# Tuning a minibinder against a phage DNA packaging protein

The target is a phage DNA packaging protein from Rhodobacterales.

Target sequence: MIMGGRGAGKTRAGAEWVRSMVEGSLPLDKGEACRVALVGETFDQVRDVMIFGDSGILQCSPPDRRPVWKASERKLVWPNGAEAQAFSAHDPEGLRGPQFDAAWVDELAKWKKAGETWDMLQFALRLCAGAFAGVCIGCRR

Starting minibinder: QPPKRYAKLFISDGPDDYEAVRLVEQAVEELLQENPGVKLLSARNYVEPDDDGKKFRILSYTFEQ

Backbone model:
């Protein structure tokens, strides 16, 4: 059971949501989503807070469901084959690459206050909208 | 072509950042206008308590093509 007795934090809410999208009933079973975009203001924030933070994806995941971090590819890979890839809103590498079927966008208020809000929001939506432009091959095929 | 579902989660630092909420809602509306084959299945906008007693807002969307 994940850390009971603590109130929900915003990082924990996002991390558990990602888990709910990618995990199936058993550790090797497929979930609803197979490619997730993790978007934060900076890559370091995605890595150090959303992924490795005390309430991030790795700490929220029990050992038999915990994804492996692949630093050179900037992605997490679950035992069932699902992936989550880290993006910075300021430098969206791979924008025209793989299609994604779910996204966690963190710190939205910072984006607005930085004066680059609309372009970054369109980027985050395009990660999902890009999948709408073609055939999306999901995990459950 | 079989339908495919997509989901997005946006988190704001506080319940009262209505300008950020409006921008997300506007961007979703424009996405739907620009992509007529996409349907909005659900849109949720709610507030949760954080561990430090502060509140944050969750915007959660599910789409289908």

All structures and binding changes here are computer predictions, not laboratory measurements.

## The binder's outer strands and chain ends

Q: Phe63, on the binder's third strand, has no lasting contact with the target. What does Phe63 to His do?

A: The candidate is predicted to bind worse, and the model cannot place it reliably. No lost contact explains this, but the more polar ring may support the binder's fold less well.

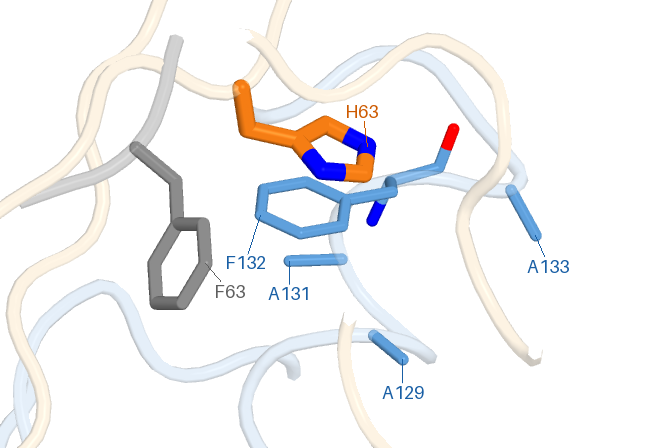
Phe63 to His near target Ala129 and Phe132, with the old side chain gray, the new one orange and target residues blue. The close-ups each come from a single predicted structure, whose polar contacts are dashed; some don't hold up in repeat predictions, and the text doesn't count them.

Q: The binder's first residue also stays clear of the target. Does Gln1 to Phe matter?

A: The modelled interaction is essentially unchanged. Phe1 finds no partner either, so the ring probably has nothing to bury itself against.

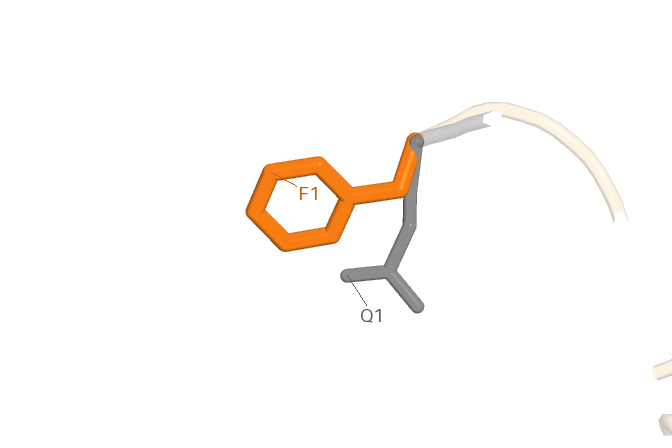
Gln1 to Phe, with no target residue near enough to draw.

Q: What about Lys8 to Arg, Ile11 to Thr, Asp13 to Gln and Phe63 to Met together? On the target, the old Lys8 hydrogen-bonds to Leu125's backbone, Ile11 touches Lys10 and Trp104 while pairing backbones with Val105 and Leu108, and Asp13 forms a salt bridge with Lys10. Binder Phe63 has no partner.

A: This candidate is less likely to bind, by the model, and its position is uncertain. Losing both hydrophobic surface and a charge pair could be responsible, but the replacements cannot be separated.

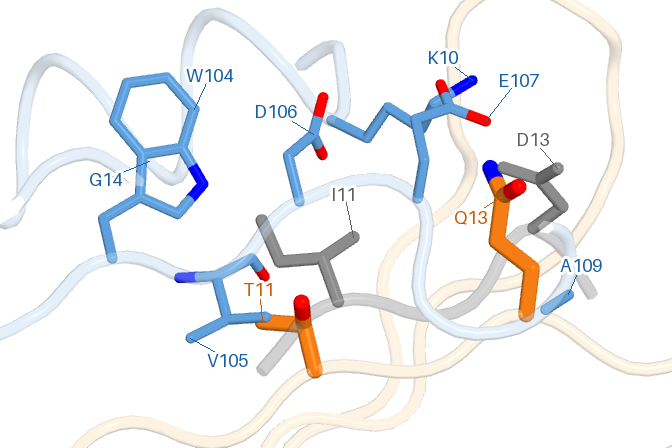
Ile11 to Thr and Asp13 to Gln near target Lys10, Trp104 and Glu107.

Q: How does Phe63 to Ser fare, with a small polar group at this non-contacting binder position?

A: It is predicted to destabilize the complex, and no dependable arrangement emerges. Every candidate altering Phe63 has lost ground, which suggests a structural role for the phenyl ring.

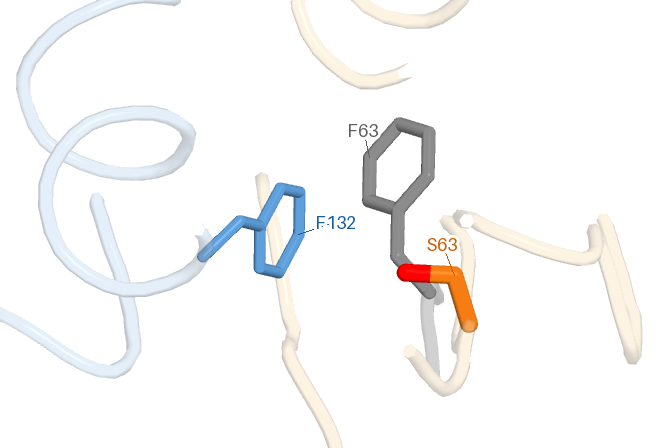
Phe63 to Ser near target Phe132.

## The first strand and the target's sheet

Q: Binder Leu9 rests against the target's Trp17 and pairs backbones with Ala103 and Val105. What happens with Leu9 to Tyr?

A: Predicted binding stays about level, and the starting design remains the current lead. Tyr9 keeps those contacts and also reaches the target's Gly14 and Trp104. The site seems to accept a ring without rewarding it.

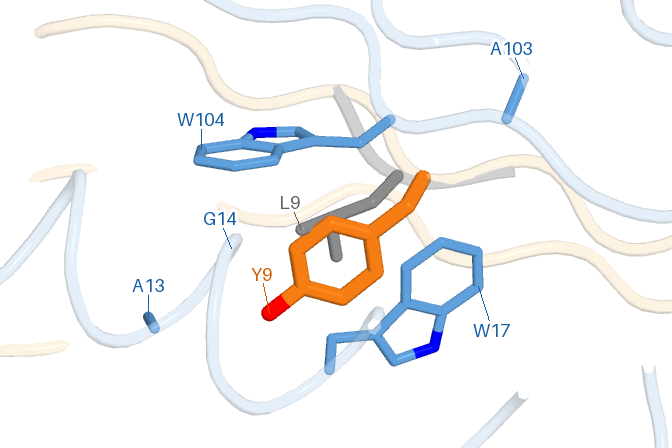
Leu9 to Tyr beside target Gly14, Trp17 and Trp104.

Q: Next door, binder Lys8 lies against the target's Leu125 and hydrogen-bonds to its backbone. What does Lys8 to His bring?

A: The modelled interaction gets much stronger, and this candidate becomes the current lead. His8 still touches the target's Leu125, adds Cys128 and bonds to the backbone of Ala124. A compact, mostly neutral ring probably suits this nonpolar helix surface better than a long, charged chain.

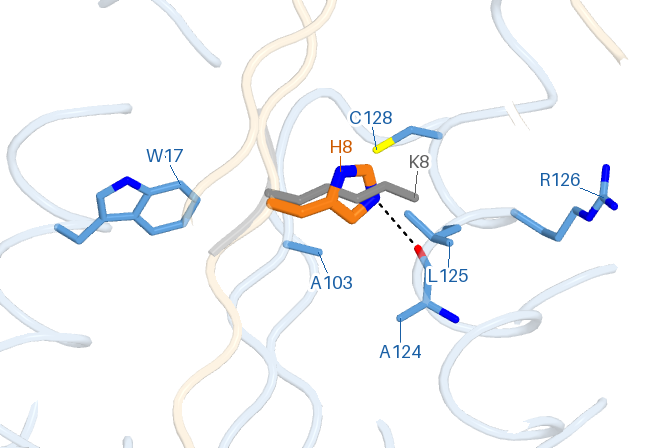
Lys8 to His beside target Ala124, Leu125 and Cys128.

Q: What follows from Tyr6 to Arg, Ser12 to Ile, Val24 to Ile and Leu31 to Val? Binder Tyr6 contacts the target's Asp101 and Cys128, and Val24 meets its Leu108 and Leu121. Binder Ser12 grazes the target's Leu108 and Ala109, and Leu31 brushes its Leu125.

A: The candidate is predicted to bind better, so all four replacements enter the current lead. Arg6 makes only faint contacts, Val31 loses touch, and Ile24 stays on the target's Leu108. Ile12 lies against the target's Lys10 and Trp104 and pairs backbones with Val105 and Glu107.

The first strand appears to slide by one residue. Binder Ala7 gives up its backbone pairing, while His8 moves to the target's Trp17 and Met21 and hydrogen-bonds to Glu32. Isoleucine's liking for strands may encourage this alignment, though no replacement can take the credit alone.

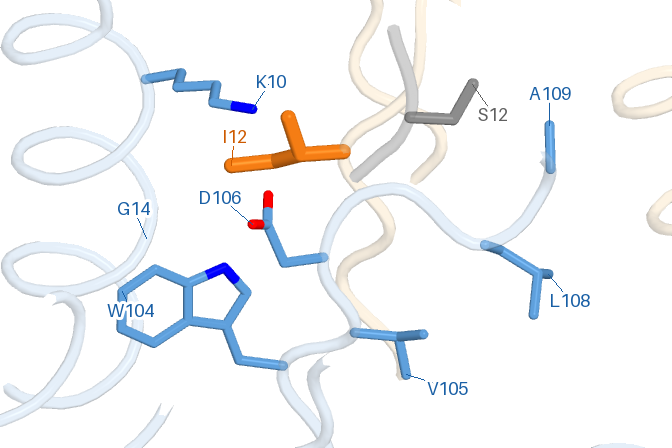
Ser12 to Ile beside target Lys10, Trp104 and Val105.

Q: Binder Phe10 now sits among the target's Ala13, Gly14, Trp17 and Trp104, pairing with Ala103 and Val105. What if Phe10 to Val comes with Arg5 to Ile, Ala7 to Lys and Phe56 to Thr? On the target, the old Arg5 bonds to Phe132's backbone, Ala7 skims Asp101, Cys128 and Phe132, and Phe56 covers Gly9, Lys10 and Ala13.

A: Predicted binding is far worse. The binder shifts, Ile5 loses contact, Val10 only grazes the target's Val105, and Thr56 keeps just the target's Lys10. Lys7 gains a salt bridge to the target's Glu32, but shrinking two aromatic side chains plausibly costs more.

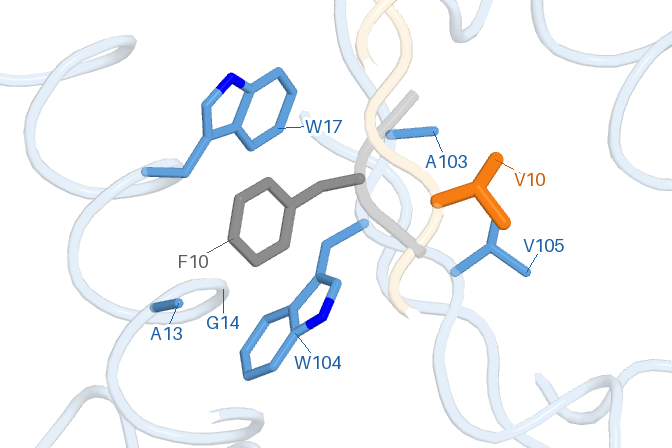
Phe10 to Val near target Ala13, Trp17 and Trp104.

## The binder's helix and its neighbours

Q: How do Arg5 to Met, Leu23 to Met, Glu30 to Met and Asn35 to His perform? Binder Arg5 bonds to the backbone of the target's Phe132, Leu23 lightly touches its Trp118, and the other two have no steady partner.

A: The modelled interaction gets much weaker. Met23 settles against the target's Trp118, but Met5 cannot make arginine's side-chain hydrogen bond. The binder moves, and His8 leaves the target's Trp17, Met21 and Glu32, a loss that may underlie the result.

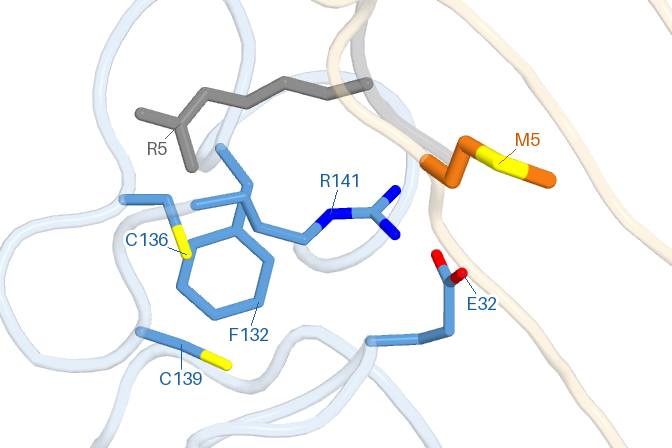
Arg5 to Met near target Glu32, Phe132 and Cys136.

Q: Ala27, on the binder's helix, lies against the target's Trp118. What is the effect of Ala27 to Tyr?

A: It is predicted to destabilize the complex severely. Tyr27 touches the target's Trp118 and Leu125, but the binder shifts and His8 again loses its partners. Binder Ile11 and Asp13 return to the target's Lys10, suggesting that the bulky ring pushes the strand back toward its original alignment.

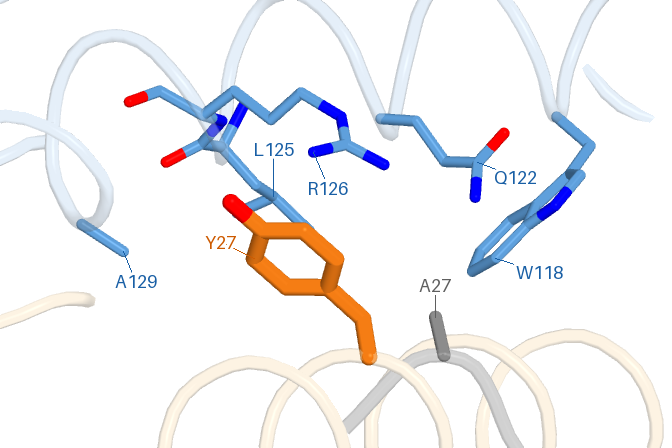
Ala27 to Tyr beside target Trp118 and Leu125.

Q: Ser60, on the binder's third strand, makes no regular target contact. Does Ser60 to Thr register?

A: The model sees little difference in binding, and the current lead stays. Thr60 is also out of contact, as expected for a mild replacement away from the interface.

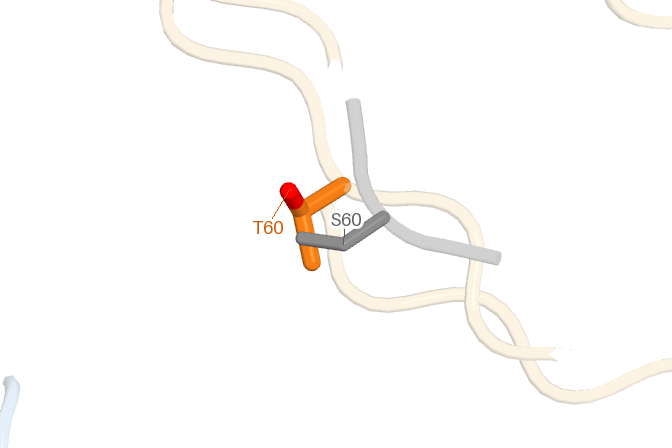
Ser60 to Thr, with no target residue close enough to show.

Q: What comes of Arg6 to Asp, Glu19 to Gln, Val31 to Ala and Phe56 to Ile? Binder Arg6 skims the target's Glu32, Asp101 and Phe132, and Phe56 covers its Gly9, Lys10 and Ala13. The two helix residues have no steady contacts.

A: This candidate is far less likely to bind, by the model, which finds no convincing placement. Asp6 may be repelled by the target's acidic pair, and losing the binder's Phe56 ring could add to the cost.

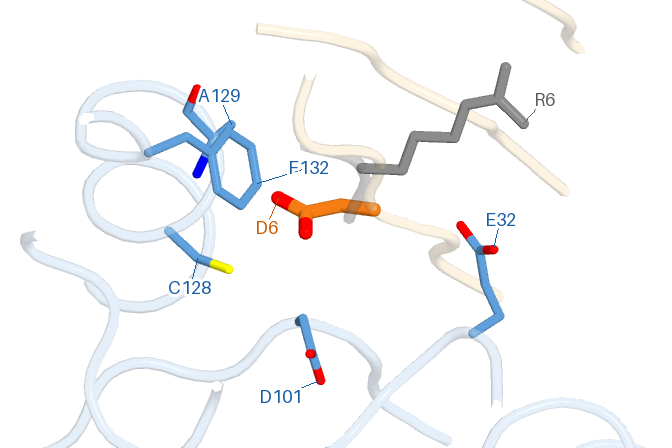
Arg6 to Asp near target Glu32, Asp101 and Phe132.

## The target's glycine-rich loop and tryptophan patch

Q: Binder Asp50 hydrogen-bonds to the backbone of the target's Gly9 and Lys10. How does Asp50 to Met compare?

A: The modelled interaction gets weaker. Met50 touches the target's Gly7, but the hydrogen bonds are gone. Glycine-rich loops often cradle negative groups with their backbone amides, which would explain a preference for aspartate.

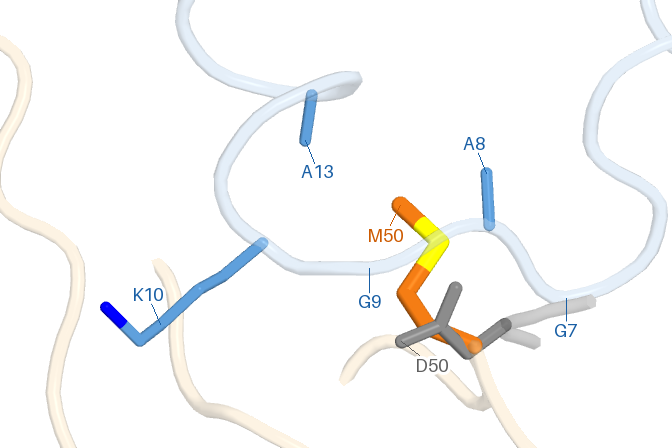
Asp50 to Met beside target Gly7, Gly9 and Lys10.

Q: What about Arg5 to Tyr, Leu9 to Ile, Phe10 to Tyr and Ile11 to Ala? On the target, the old Arg5 bonds to Phe132, Leu9 touches Leu125, Phe10 fills the patch by Trp17 and Trp104, and Ile11 meets Val105 and Leu108.

A: The candidate is predicted to bind much worse, with no trustworthy docking position. Ala11 removes hydrophobic bulk and Tyr10 adds a hydroxyl at a snug site. Either could hurt, as could the other replacements.

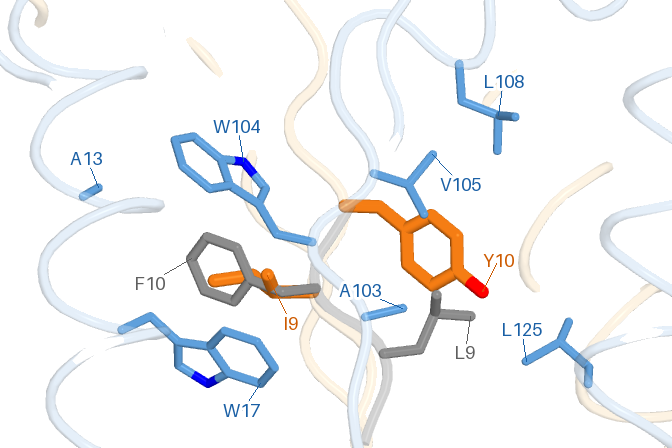
Phe10 to Tyr and Leu9 to Ile near target Trp17, Trp104 and Leu125.

Q: Binder Ala7 makes only glancing contact with the target's Asp101, Cys128 and Phe132. What does Ala7 to Asp do?

A: Predicted binding is worse. Asp7 moves onto the target's Trp17 and Met21 and pairs with Asp101 and Ala103, while His8 returns to the target's Ala124. The strand seems to revert to its earlier alignment, leaving a charge against nonpolar side chains.

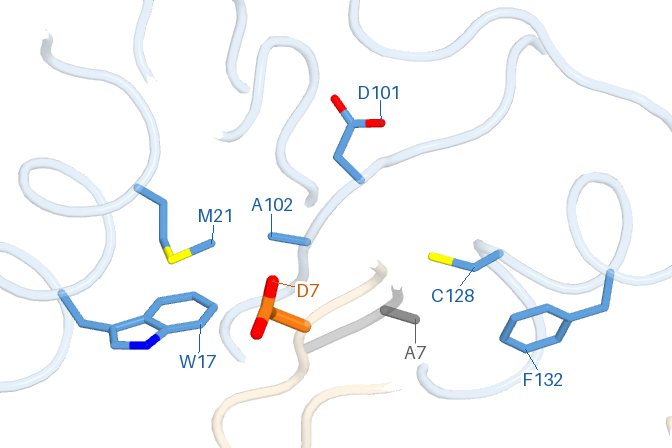
Ala7 to Asp near target Trp17, Met21 and Asp101.

Q: How do Arg5 to Gln, Ala7 to Ile, Phe10 to Arg and Ile12 to Leu fare? On the target, the old Arg5 and Ala7 lie by Phe132, Phe10 occupies the tryptophan patch, and Ile12 touches Lys10 and Trp104.

A: They are predicted to destabilize the complex. The binder shifts, with Gln5 bonding to the target's Gln99 and Ile7 touching its Cys128. Arg10 and Leu12 preserve the backbone pairing, but Arg10 keeps only the target's Trp17 from the patch, hinting that pairing alone is not enough.

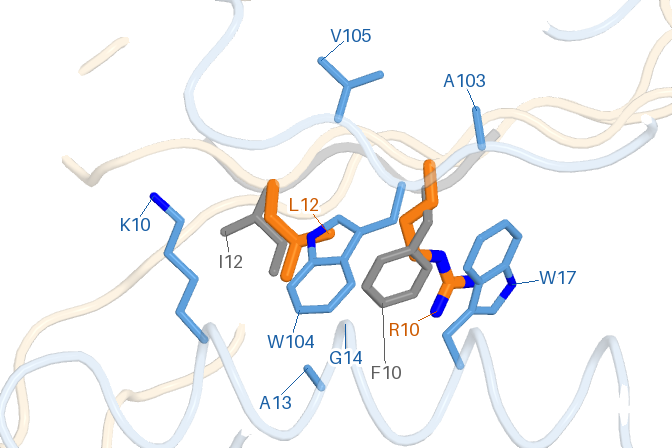
Ile12 to Leu and Phe10 to Arg near target Lys10, Trp17 and Trp104.

Q: What happens with Phe10 to Trp, Ala27 to Gly, Glu34 to Asn and Asp51 to Glu? Binder Phe10 sits in the same patch, Ala27 touches the target's Trp118, Asp51 touches its Gly4, and Glu34 has no partner.

A: This candidate is less likely to bind, by the model, even though Glu51 forms a salt bridge with the target's Arg12. Trp10 keeps both target tryptophans but loses Ala13 and Gly14, and Gly27 makes only light contacts. A poorer ring fit or a more flexible helix could be the cause.

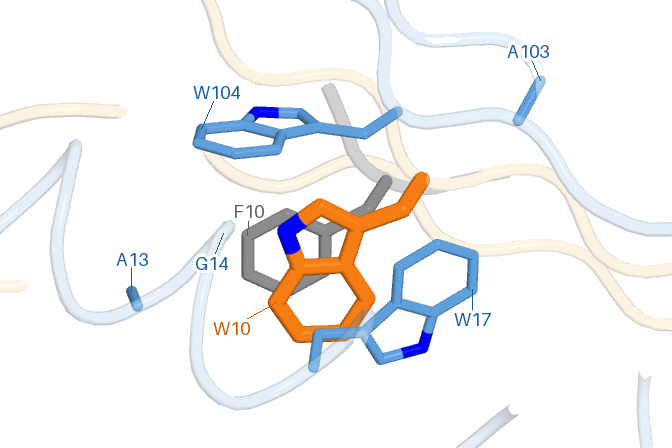
Phe10 to Trp near target Ala13, Gly14, Trp17 and Trp104.

## The interface edges

Q: Binder Asp13 lies against the target's Glu107 and Ala109, hydrogen-bonding to the latter's backbone. What does Asp13 to Ile change?

A: The candidate is predicted to bind better and becomes the current lead. Ile13 only brushes the target's Leu108 and Ala109, but binder Ile12 gains a backbone bond to Leu108 while losing touch with Trp104. Removing an acid from beside the target's Glu107 and extending the strand pairing probably both help.

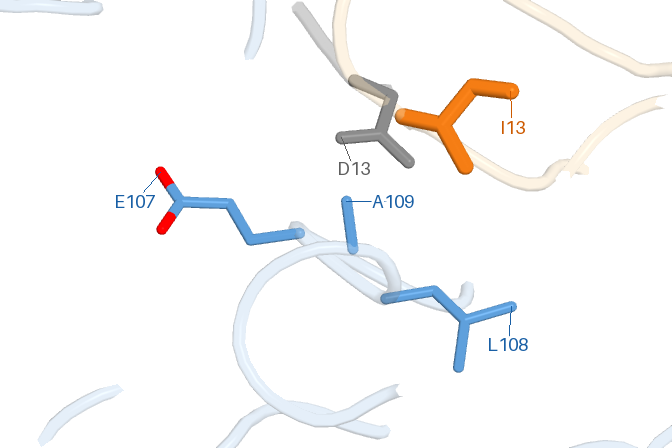
Asp13 to Ile beside target Glu107, Leu108 and Ala109.

Q: Binder Lys54 has no persistent target contact. Does Lys54 to Arg make a difference?

A: The modelled interaction holds about steady, and the replacement is not kept. Arg54 approaches the target's Arg6, another positive charge, which presumably offers nothing to gain.

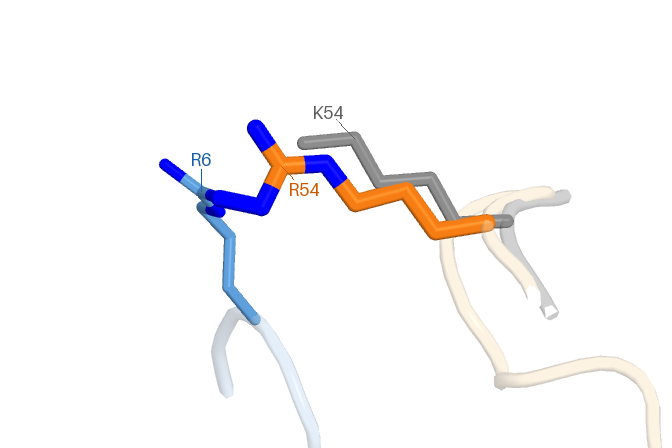
Lys54 to Arg near target Arg6.

## The interface as a whole

The best design carries Tyr6 to Arg, Lys8 to His, Ser12 to Ile, Asp13 to Ile, Val24 to Ile and Leu31 to Val. It is predicted to bind far better than the start, with a confidently modelled interface.

Final minibinder: QPPKRRAHLFIIIGPDDYEAVRLIEQAVEEVLQENPGVKLLSARNYVEPDDDGKKFRILSYTFEQ

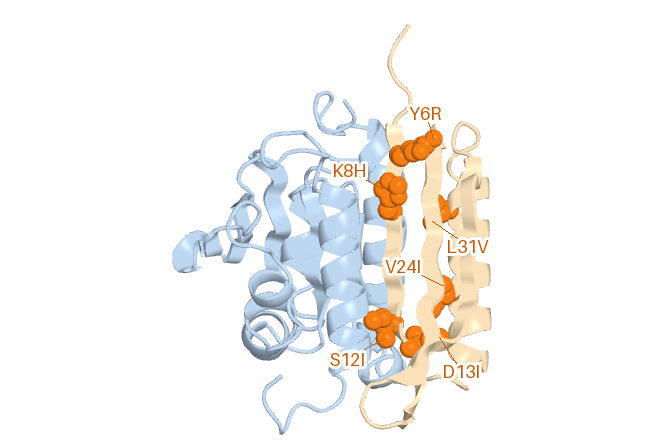
The final complex, with the target pale blue, the binder pale orange and side chains that differ from the start as orange spheres.

The predictions favor a binder strand that extends the target's sheet from Asp101 to Leu108, pairing through binder His8, Phe10 and Ile12. His8 sits by the target's Trp17, Met21 and Glu32, and Phe10 fills the patch by Trp17 and Trp104, although replacements of that ring appear only in combinations. Binder positions 11 to 13 do well with branched hydrophobic side chains.

Around this strand, the predictions favor a nonpolar helix face against the target's Trp118, Leu121 and Leu125, with alanine at binder position 27. They also favor an aspartate at binder position 50 for the glycine-rich loop, with Phe56 alongside. Binder Phe63 appears worth keeping, and it ends up against the target's Cys128 and Phe132.

The model disfavors acids at binder positions 7 and 13, a bulky ring at 27, and replacements that pull His8 from its partners. Against this target, holding the strand's alignment seems to matter more than adding an isolated contact.